Editing an antibody Fv against an HxlR-type protein

The target is an HTH hxlR-type domain-containing protein from Pseudomonadota.

Target sequence: MSTPSPEAVQFAKSAINEAMDILQRRWTLRLLWELKGATLTFRALQAQCGEVSPSVLNQRLAELREAGLVERGEGGYALTSMGVELTTAFSPLTAWAVRWKQSREA

Starting Fv, numbered sequentially along each chain: VH: EVQLVESGGGLVQPGGSLRLSCAASGFTSDYSFFHWVRQAPGKGLEWVASIRPGNGNTYYADSVKGRFTISADTSKNTAYLQMNSLRAEDTAVYYCARDIDLGFLTFNFALDYWGQGTLVTVSS VL: DIQMTQSPSSLSASVGDRVTITCRASQDIYNFLAWYQQKPGKAPKLLIYSAEYLQSGVPSRFSGSRSGTDFTLTISSLQPEDFATYYCQQDGLYKRGLTFGQGTKVEIK

All structures here are models, and every verdict on binding is a prediction from the modeled interface rather than a measurement.

The first design has leucine in place of heavy-chain Gly103, tryptophan in place of heavy-chain Phe104, glutamate in place of light-chain Tyr30 and alanine in place of light-chain Ser50. On the target, Phe104 lies against Leu29, Arg30 and Trp33, and Tyr30 against Val84, Glu85 and Thr88; the other two make only glancing contact. The set is predicted to destabilize the complex severely. No reliable pose emerges, so the cause cannot be traced.

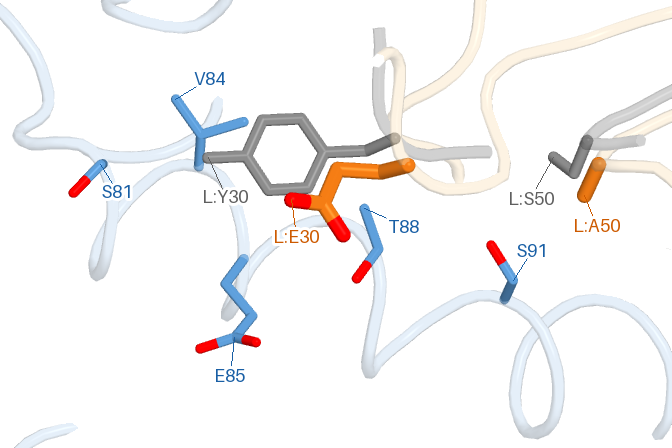
Light-chain Tyr30 to glutamate and Ser50 to alanine near target Val84, Glu85, Thr88 and Ser91, with old side chains gray, new ones orange and target residues blue. In every panel, a dashed line is a polar contact in that particular model; some don't hold up in repeat predictions, and the text doesn't count them.

Next come two light-chain edits: tyrosine in place of Phe32, which rests on the target's Lys36, Thr87 and Thr88, and valine in place of Leu93, which touches its Lys36, Gly37 and Val84. This design is predicted to bind more tightly and becomes the template. Tyr32 keeps the ring packing and adds a hydrogen bond to Thr87, while Val93 makes less contact, so the new hydroxyl is the likelier contributor.

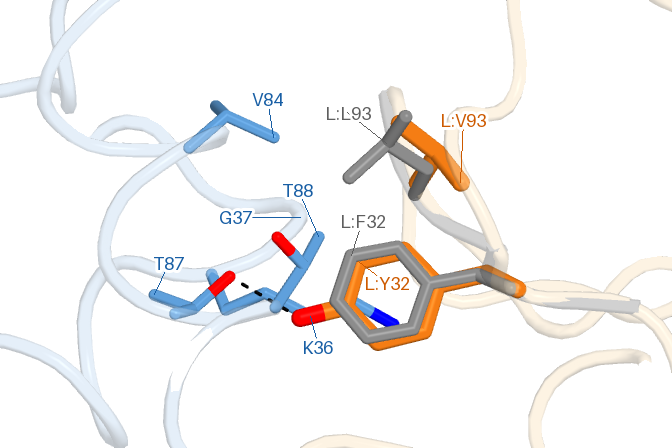
Light-chain Phe32 to tyrosine and Leu93 to valine, with target Lys36, Gly37, Val84 and Thr87.

The third design puts valine in place of heavy-chain Thr106, whose backbone bonds to the target's Trp33, and glutamate in place of the newly installed light-chain Tyr32. The calculation strongly disfavors it. Glu32 forms a salt bridge with target Lys36 and Val106 reaches target Thr94, but hydrogen bonds to the target's Thr87, Gln48 and Ser91 disappear. A charge pair seems a poor substitute for the ring.

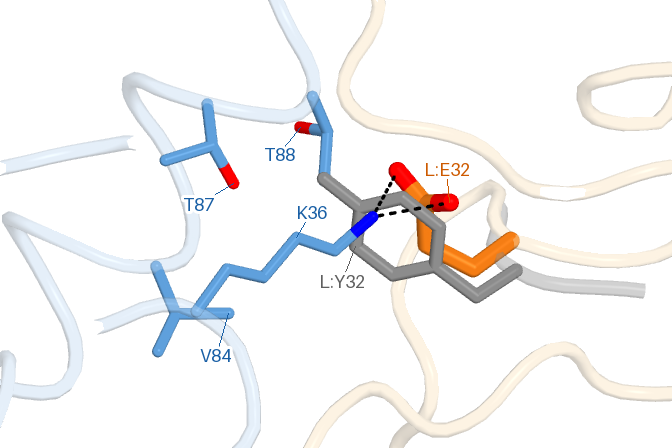
Light-chain Tyr32 to glutamate, with target Lys36, Thr87 and Thr88.

Returning to the template, the heavy chain takes phenylalanine in place of Tyr31 and serine in place of Thr106; the light chain takes serine in place of Lys95 and glutamate in place of Gly97. Tyr31 covers the target's Arg30 and Trp33 and hydrogen-bonds to Arg30, while the light-chain pair hardly meets the target. The edits are predicted to stabilize the complex, and all four carry forward. Phe31 keeps the packing without the hydrogen bond, and target Lys36 gains contacts from heavy-chain Phe109 and the light-chain Gly92 backbone. A better seat for that lysine may explain the gain.

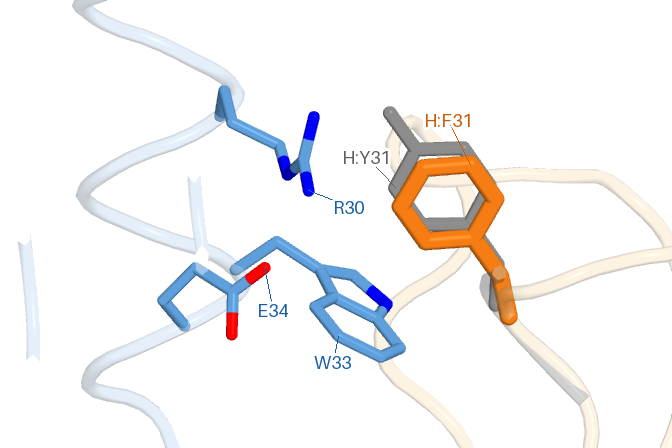
Heavy-chain Tyr31 to phenylalanine, with target Arg30 and Trp33.

Two reversions follow, tyrosine in place of heavy-chain Phe31 and lysine in place of light-chain Ser95, along with asparagine in place of light-chain Tyr32 and glutamine in place of light-chain Asp91. Both Tyr32 and Asp91 hold the target's Lys36, the aspartate through a salt bridge. Weaker binding is predicted. Asn32 hydrogen-bonds to the lysine, but Gln91 loses contact, and removing both ring and charge probably outweighs the restored bond to target Arg30.

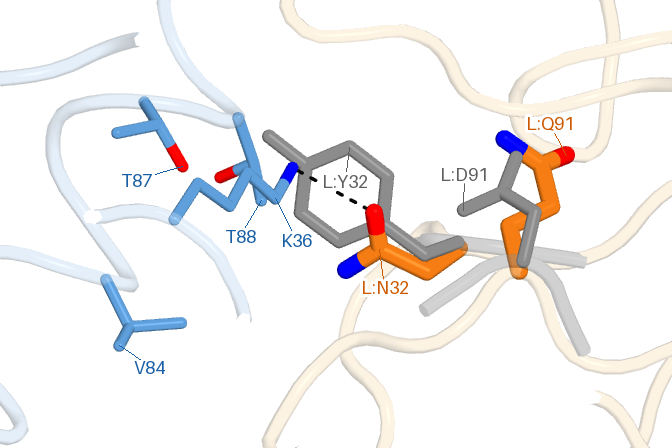
Light-chain Tyr32 to asparagine and Asp91 to glutamine, with target Lys36, Thr87 and Thr88.

The sixth design has glutamine in place of both light-chain Tyr30 and Tyr53. The first sits on the target's Val84, Glu85 and Thr88, the second on its Ser91, Pro92 and Ala95. The pair is disfavored by the calculation. Gln30 keeps the same neighbors, but Gln53 only brushes Ser91, suggesting that this stretch of helix is better covered by a broad ring.

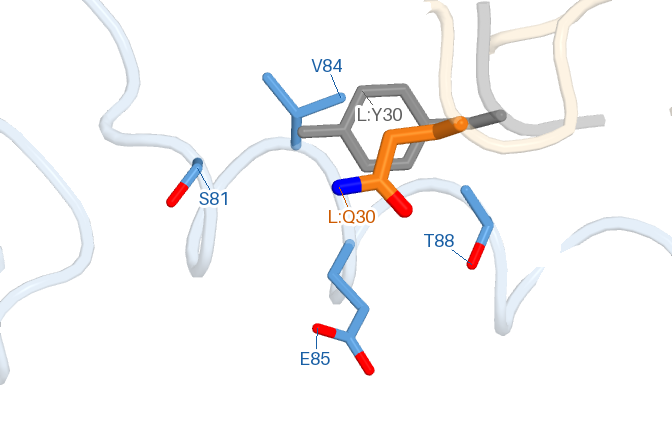
Light-chain Tyr30 to glutamine, with target Val84, Glu85 and Thr88.

The light chain then receives methionine in place of Tyr49, tyrosine in place of Gly92 and threonine in place of Arg96. Tyr49 grazes the target's Ala95, Gly92 bonds to its Lys36, and Arg96 bonds to the backbone of its Glu34, Lys36 and Gly37. Predicted binding is essentially unchanged, and the template stays. The Arg96 bonds and the salt bridge to Lys36 go, but Tyr92 settles on Gly37 and heavy-chain Asp30 pairs with target Arg30. Gains and losses may simply cancel.

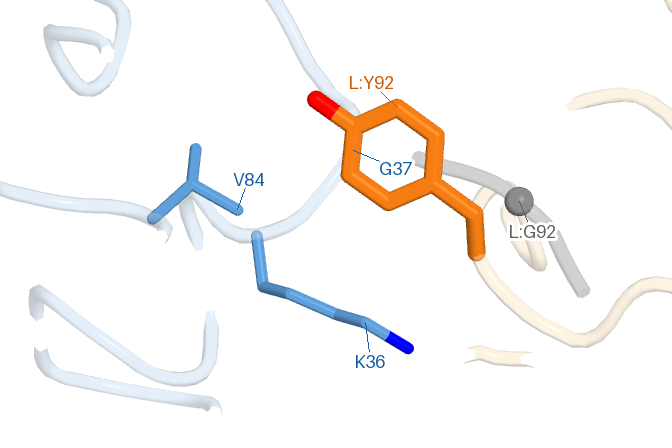
Light-chain Gly92 to tyrosine, with target Lys36 and Gly37.

Isoleucine in place of heavy-chain Ser106, the backbone partner of target Trp33, is paired with valine in place of light-chain Tyr53, which covers target Ser91, Pro92 and Ala95. This design is predicted to bind more weakly. Ile106 keeps the bond and adds contact with target Thr94, but Val53 scarcely reaches the helix, again pointing to the missing ring.

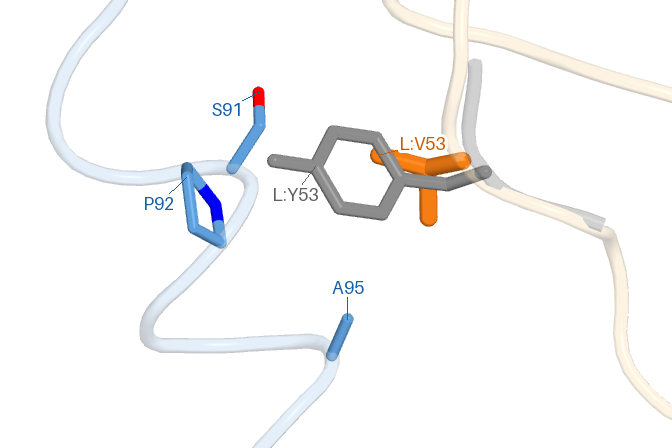
Light-chain Tyr53 to valine, with target Ser91, Pro92 and Ala95.

The ninth design edits the third heavy-chain loop, with leucine in place of Ile100, arginine in place of Phe109 and alanine in place of Asp112. Only Phe109 has a steady target contact, with Lys36. The calculation favors the trio, which becomes the template. Arg109 lies against target Trp33, where a cation-aromatic interaction is plausible. The other two still make no lasting contact but could shape the loop, so the credit cannot be divided.

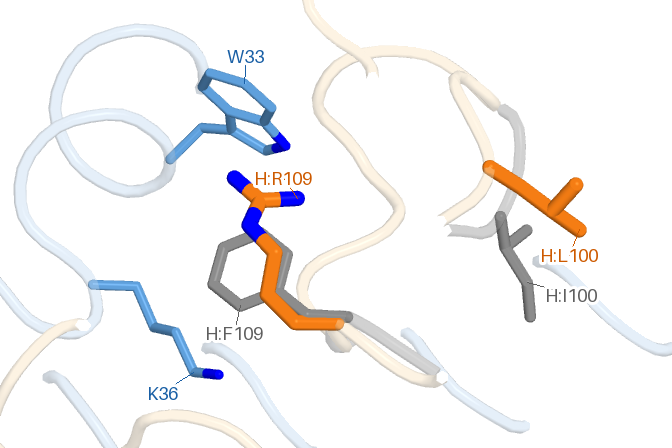
Heavy-chain Phe109 to arginine and Ile100 to leucine, with target Trp33 and Lys36.

On that template, the heavy chain takes tyrosine in place of Arg52, isoleucine in place of Leu105 and leucine in place of Phe107. On the target, Arg52 pairs with Glu34, Leu105 touches Leu29 and Phe90, and Phe107 nestles among Leu32, Trp33, Lys36, Thr87 and Phe90. A large destabilization is predicted. Tyr52 cannot make the salt bridge, Ile105 trades Leu29 for Thr94, and Leu107 falls short of Leu32; any of these could contribute.

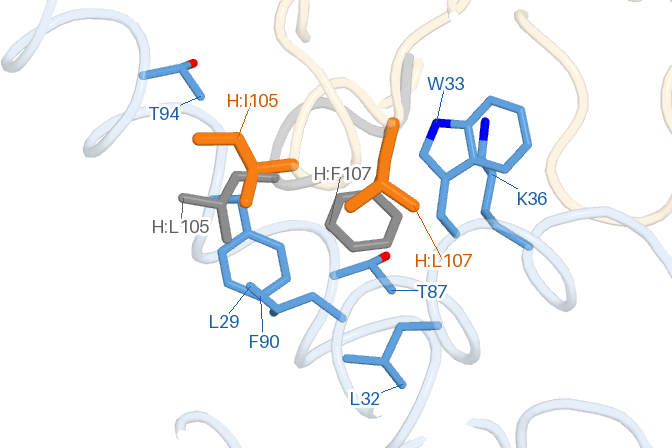
Heavy-chain Phe107 to leucine and Leu105 to isoleucine, with target Leu29, Leu32, Trp33 and Phe90.

Lysine in place of heavy-chain Arg52 comes with tryptophan in place of light-chain Tyr32 and aspartate in place of light-chain Ser50. The old residues respectively pair with the target's Glu34, bond to its Thr87 and graze its Ser91. The design is predicted to bind far more weakly. Lys52 retains the salt bridge, Asp50 bonds to Ser91, and Trp32 packs without the Thr87 bond. These contacts do little to explain so large a drop.

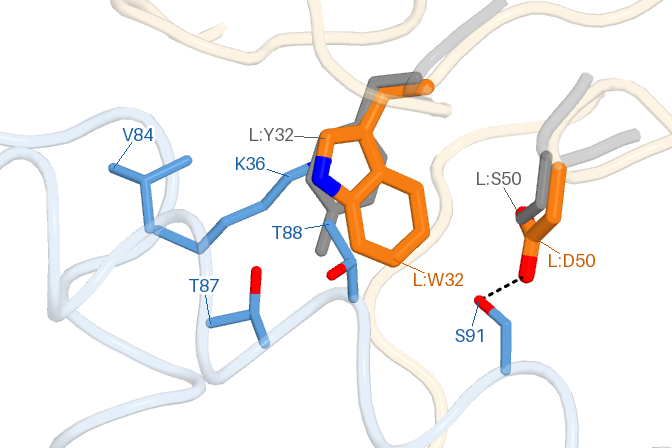
Light-chain Tyr32 to tryptophan and Ser50 to aspartate, with target Lys36, Thr87, Thr88 and Ser91.

The twelfth design has glutamate in place of heavy-chain Phe104, which lies on target Arg30 and Trp33, and asparagine in place of light-chain Tyr30, which here meets target Ser81, Val84 and Glu85. It is heavily disfavored by the calculation. Glu104 bonds to the Arg30 backbone but leaves Trp33, and Asn30 touches only target Thr88. Lost aromatic packing at both sites is the likely cost.

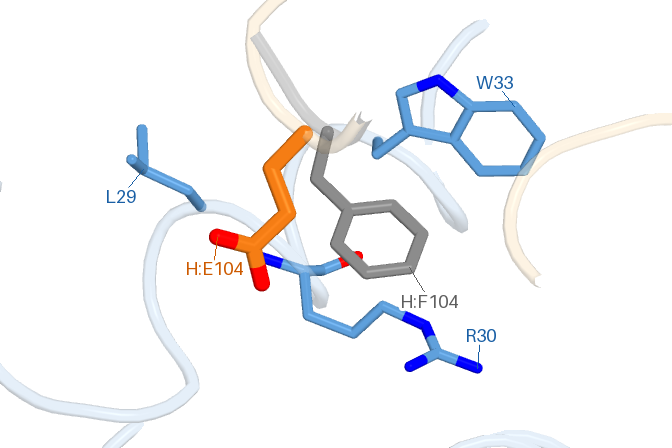
Heavy-chain Phe104 to glutamate, with target Leu29, Arg30 and Trp33.

Next, the heavy chain has leucine in place of Phe107 and lysine in place of Arg109, both neighbors of target Trp33. The light chain has phenylalanine in place of Tyr94 and histidine in place of Arg96, both beside target Gly37. Together they are predicted to destabilize the complex greatly. Leu107 misses target Leu32 and Phe90, Lys109 only skims Trp33, and several backbone bonds around target Lys36 vanish. Leucine again appears to underfill the phenylalanine's site.

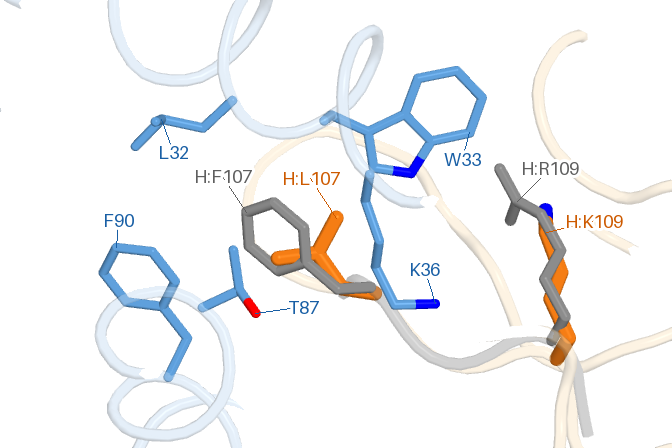
Heavy-chain Phe107 to leucine and Arg109 to lysine, with target Leu32, Trp33, Lys36 and Phe90.

Glycine in place of heavy-chain Phe104 accompanies three light-chain edits: isoleucine in place of Tyr30, leucine in place of Ser50 and leucine in place of Val93. The old residues meet the target around Trp33, Val84, Ser91 and Gly37, respectively. Predicted binding falls steeply. The leucines pack on Ser91 and Val84, but Gly104 has no side chain to offer and Ile30 touches only target Thr88. The added grease apparently cannot replace two rings.

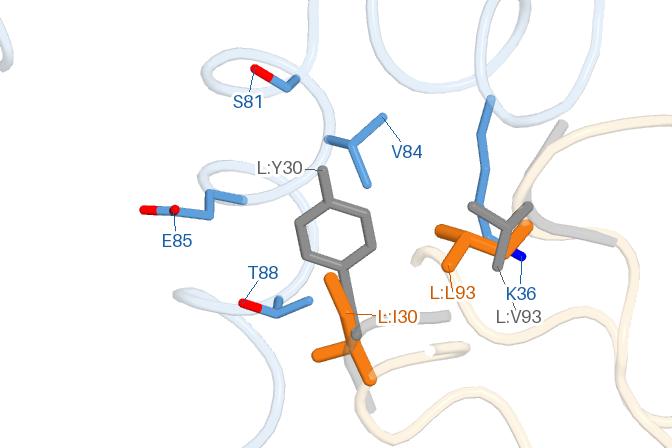
Light-chain Tyr30 to isoleucine and Val93 to leucine, with target Ser81, Val84, Glu85 and Thr88.

The fifteenth design puts aspartate in place of heavy-chain Asn57, which hydrogen-bonds to target Gln48, and isoleucine in place of light-chain Tyr94, at the fringe of target Gly37. The calculation disfavors it by a wide margin. Asp57 loses the bond and only grazes target Leu40, Ile94 brushes target Val84, and heavy-chain contacts rearrange. The new charge may unsettle this edge of the interface.

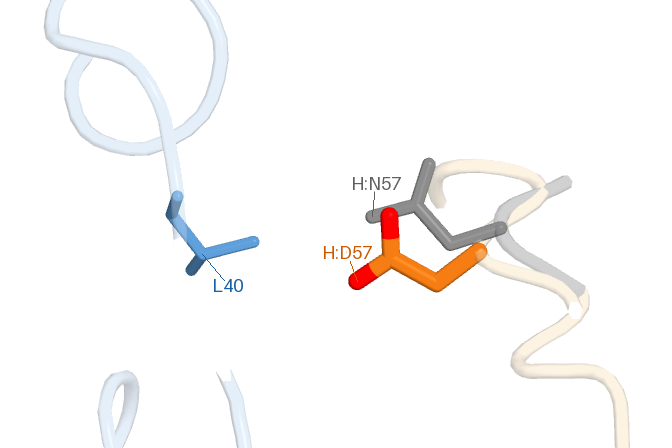
Heavy-chain Asn57 to aspartate near target Leu40, with the old binder laid onto the new pose.

Another design combines glutamate in place of heavy-chain Phe104, leucine in place of heavy-chain Arg109, arginine in place of light-chain Tyr30 and tyrosine in place of light-chain Gly92. The heavy-chain pair rests on target Trp33, Tyr30 bonds to the backbone of target Ser81, and Gly92 bonds to target Lys36. Much weaker binding is predicted. Arg30 of the light chain adds a bond to Ser81, but both heavy-chain positions leave Trp33 and the salt bridge to Lys36 breaks, probably loosening the center of the interface.

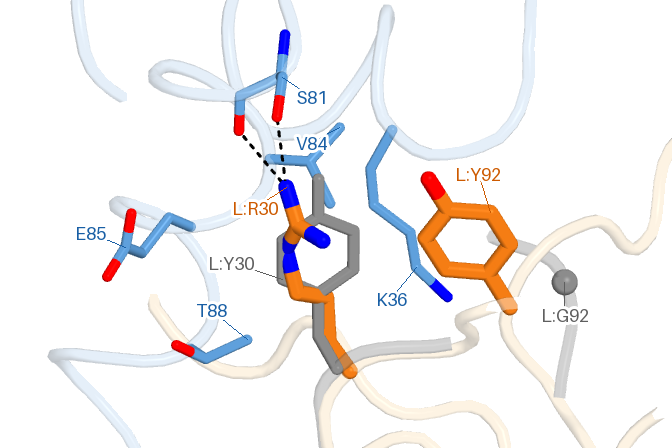
Light-chain Tyr30 to arginine and Gly92 to tyrosine, with target Lys36, Ser81, Val84 and Thr88.

Asparagine in place of heavy-chain Ala110, which has no steady target contact, is combined with histidine in place of light-chain Tyr32, the partner of target Lys36, Thr87 and Thr88. The design is predicted to destabilize the complex. His32 preserves both packing and hydrogen bond, and Asn110 stays out of contact. Light-chain Gly92 loses its bond to Lys36, but the cause is otherwise unclear.

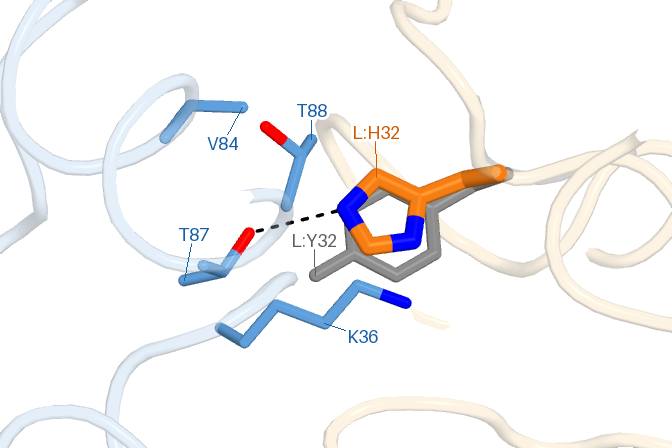
Light-chain Tyr32 to histidine, with target Lys36, Thr87 and Thr88.

The eighteenth design has serine in place of light-chain Tyr32, beside target Lys36 and Thr87, and leucine in place of light-chain Tyr53, over target Ser91 and Pro92. It is predicted to bind more weakly. The pose shifts, with Ser32 bonding to Ser91 and Leu53 settling on target Ala95 and Val98. The two rings may help hold the Fv in register.

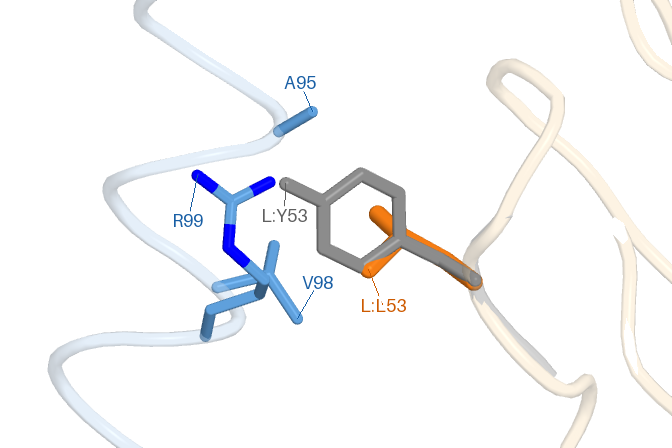
Light-chain Tyr53 to leucine near target Ala95 and Val98, with the old binder laid onto the new pose.

The best overall is the ninth design, predicted to bind far more tightly than the start, with a confidently modeled interface. It accumulates heavy-chain Phe31, Leu100, Ser106, Arg109 and Ala112, and light-chain Tyr32, Val93, Ser95 and Glu97.

Final Fv: VH: EVQLVESGGGLVQPGGSLRLSCAASGFTSDFSFFHWVRQAPGKGLEWVASIRPGNGNTYYADSVKGRFTISADTSKNTAYLQMNSLRAEDTAVYYCARDLDLGFLSFNRALAYWGQGTLVTVSS VL: DIQMTQSPSSLSASVGDRVTITCRASQDIYNYLAWYQQKPGKAPKLLIYSAEYLQSGVPSRFSGSRSGTDFTLTISSLQPEDFATYYCQQDGVYSRELTFGQGTKVEIK

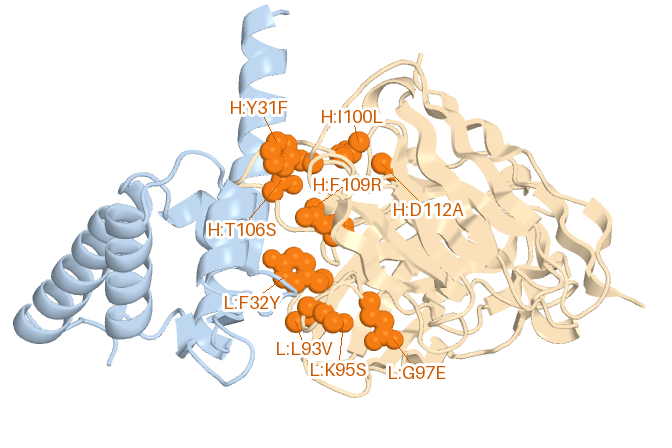
The final complex, with the target pale blue, the binder pale orange and side chains that differ from the start as orange spheres.

For this target, the predictions favor a binder that surrounds Trp33 and Lys36, though edits always came in groups and each residue's role is inferred. In the heavy chain, that means phenylalanines at 31 and 104 over target Arg30 and Trp33, phenylalanine at 107 reaching target Leu32 and Phe90, and arginines at 52 and 109 against Trp33. Arg52 also pairs with target Glu34, and neutral Asn57 bonds to target Gln48. In the light chain, they favor Asp91 and Tyr32 at target Lys36, with the tyrosine bonding to target Thr87, plus tyrosines at 30 and 53 along the target helix from Ser81 to Ala95.

The calculation argues against trading these rings for smaller or charged side chains, or enlarging heavy-chain Phe104 or light-chain Tyr32 to tryptophan. Bulkier branched residues at heavy-chain 106 also appear only in disfavored designs. An extra salt bridge or hydrogen bond is not predicted to be worth giving up the aromatic packing.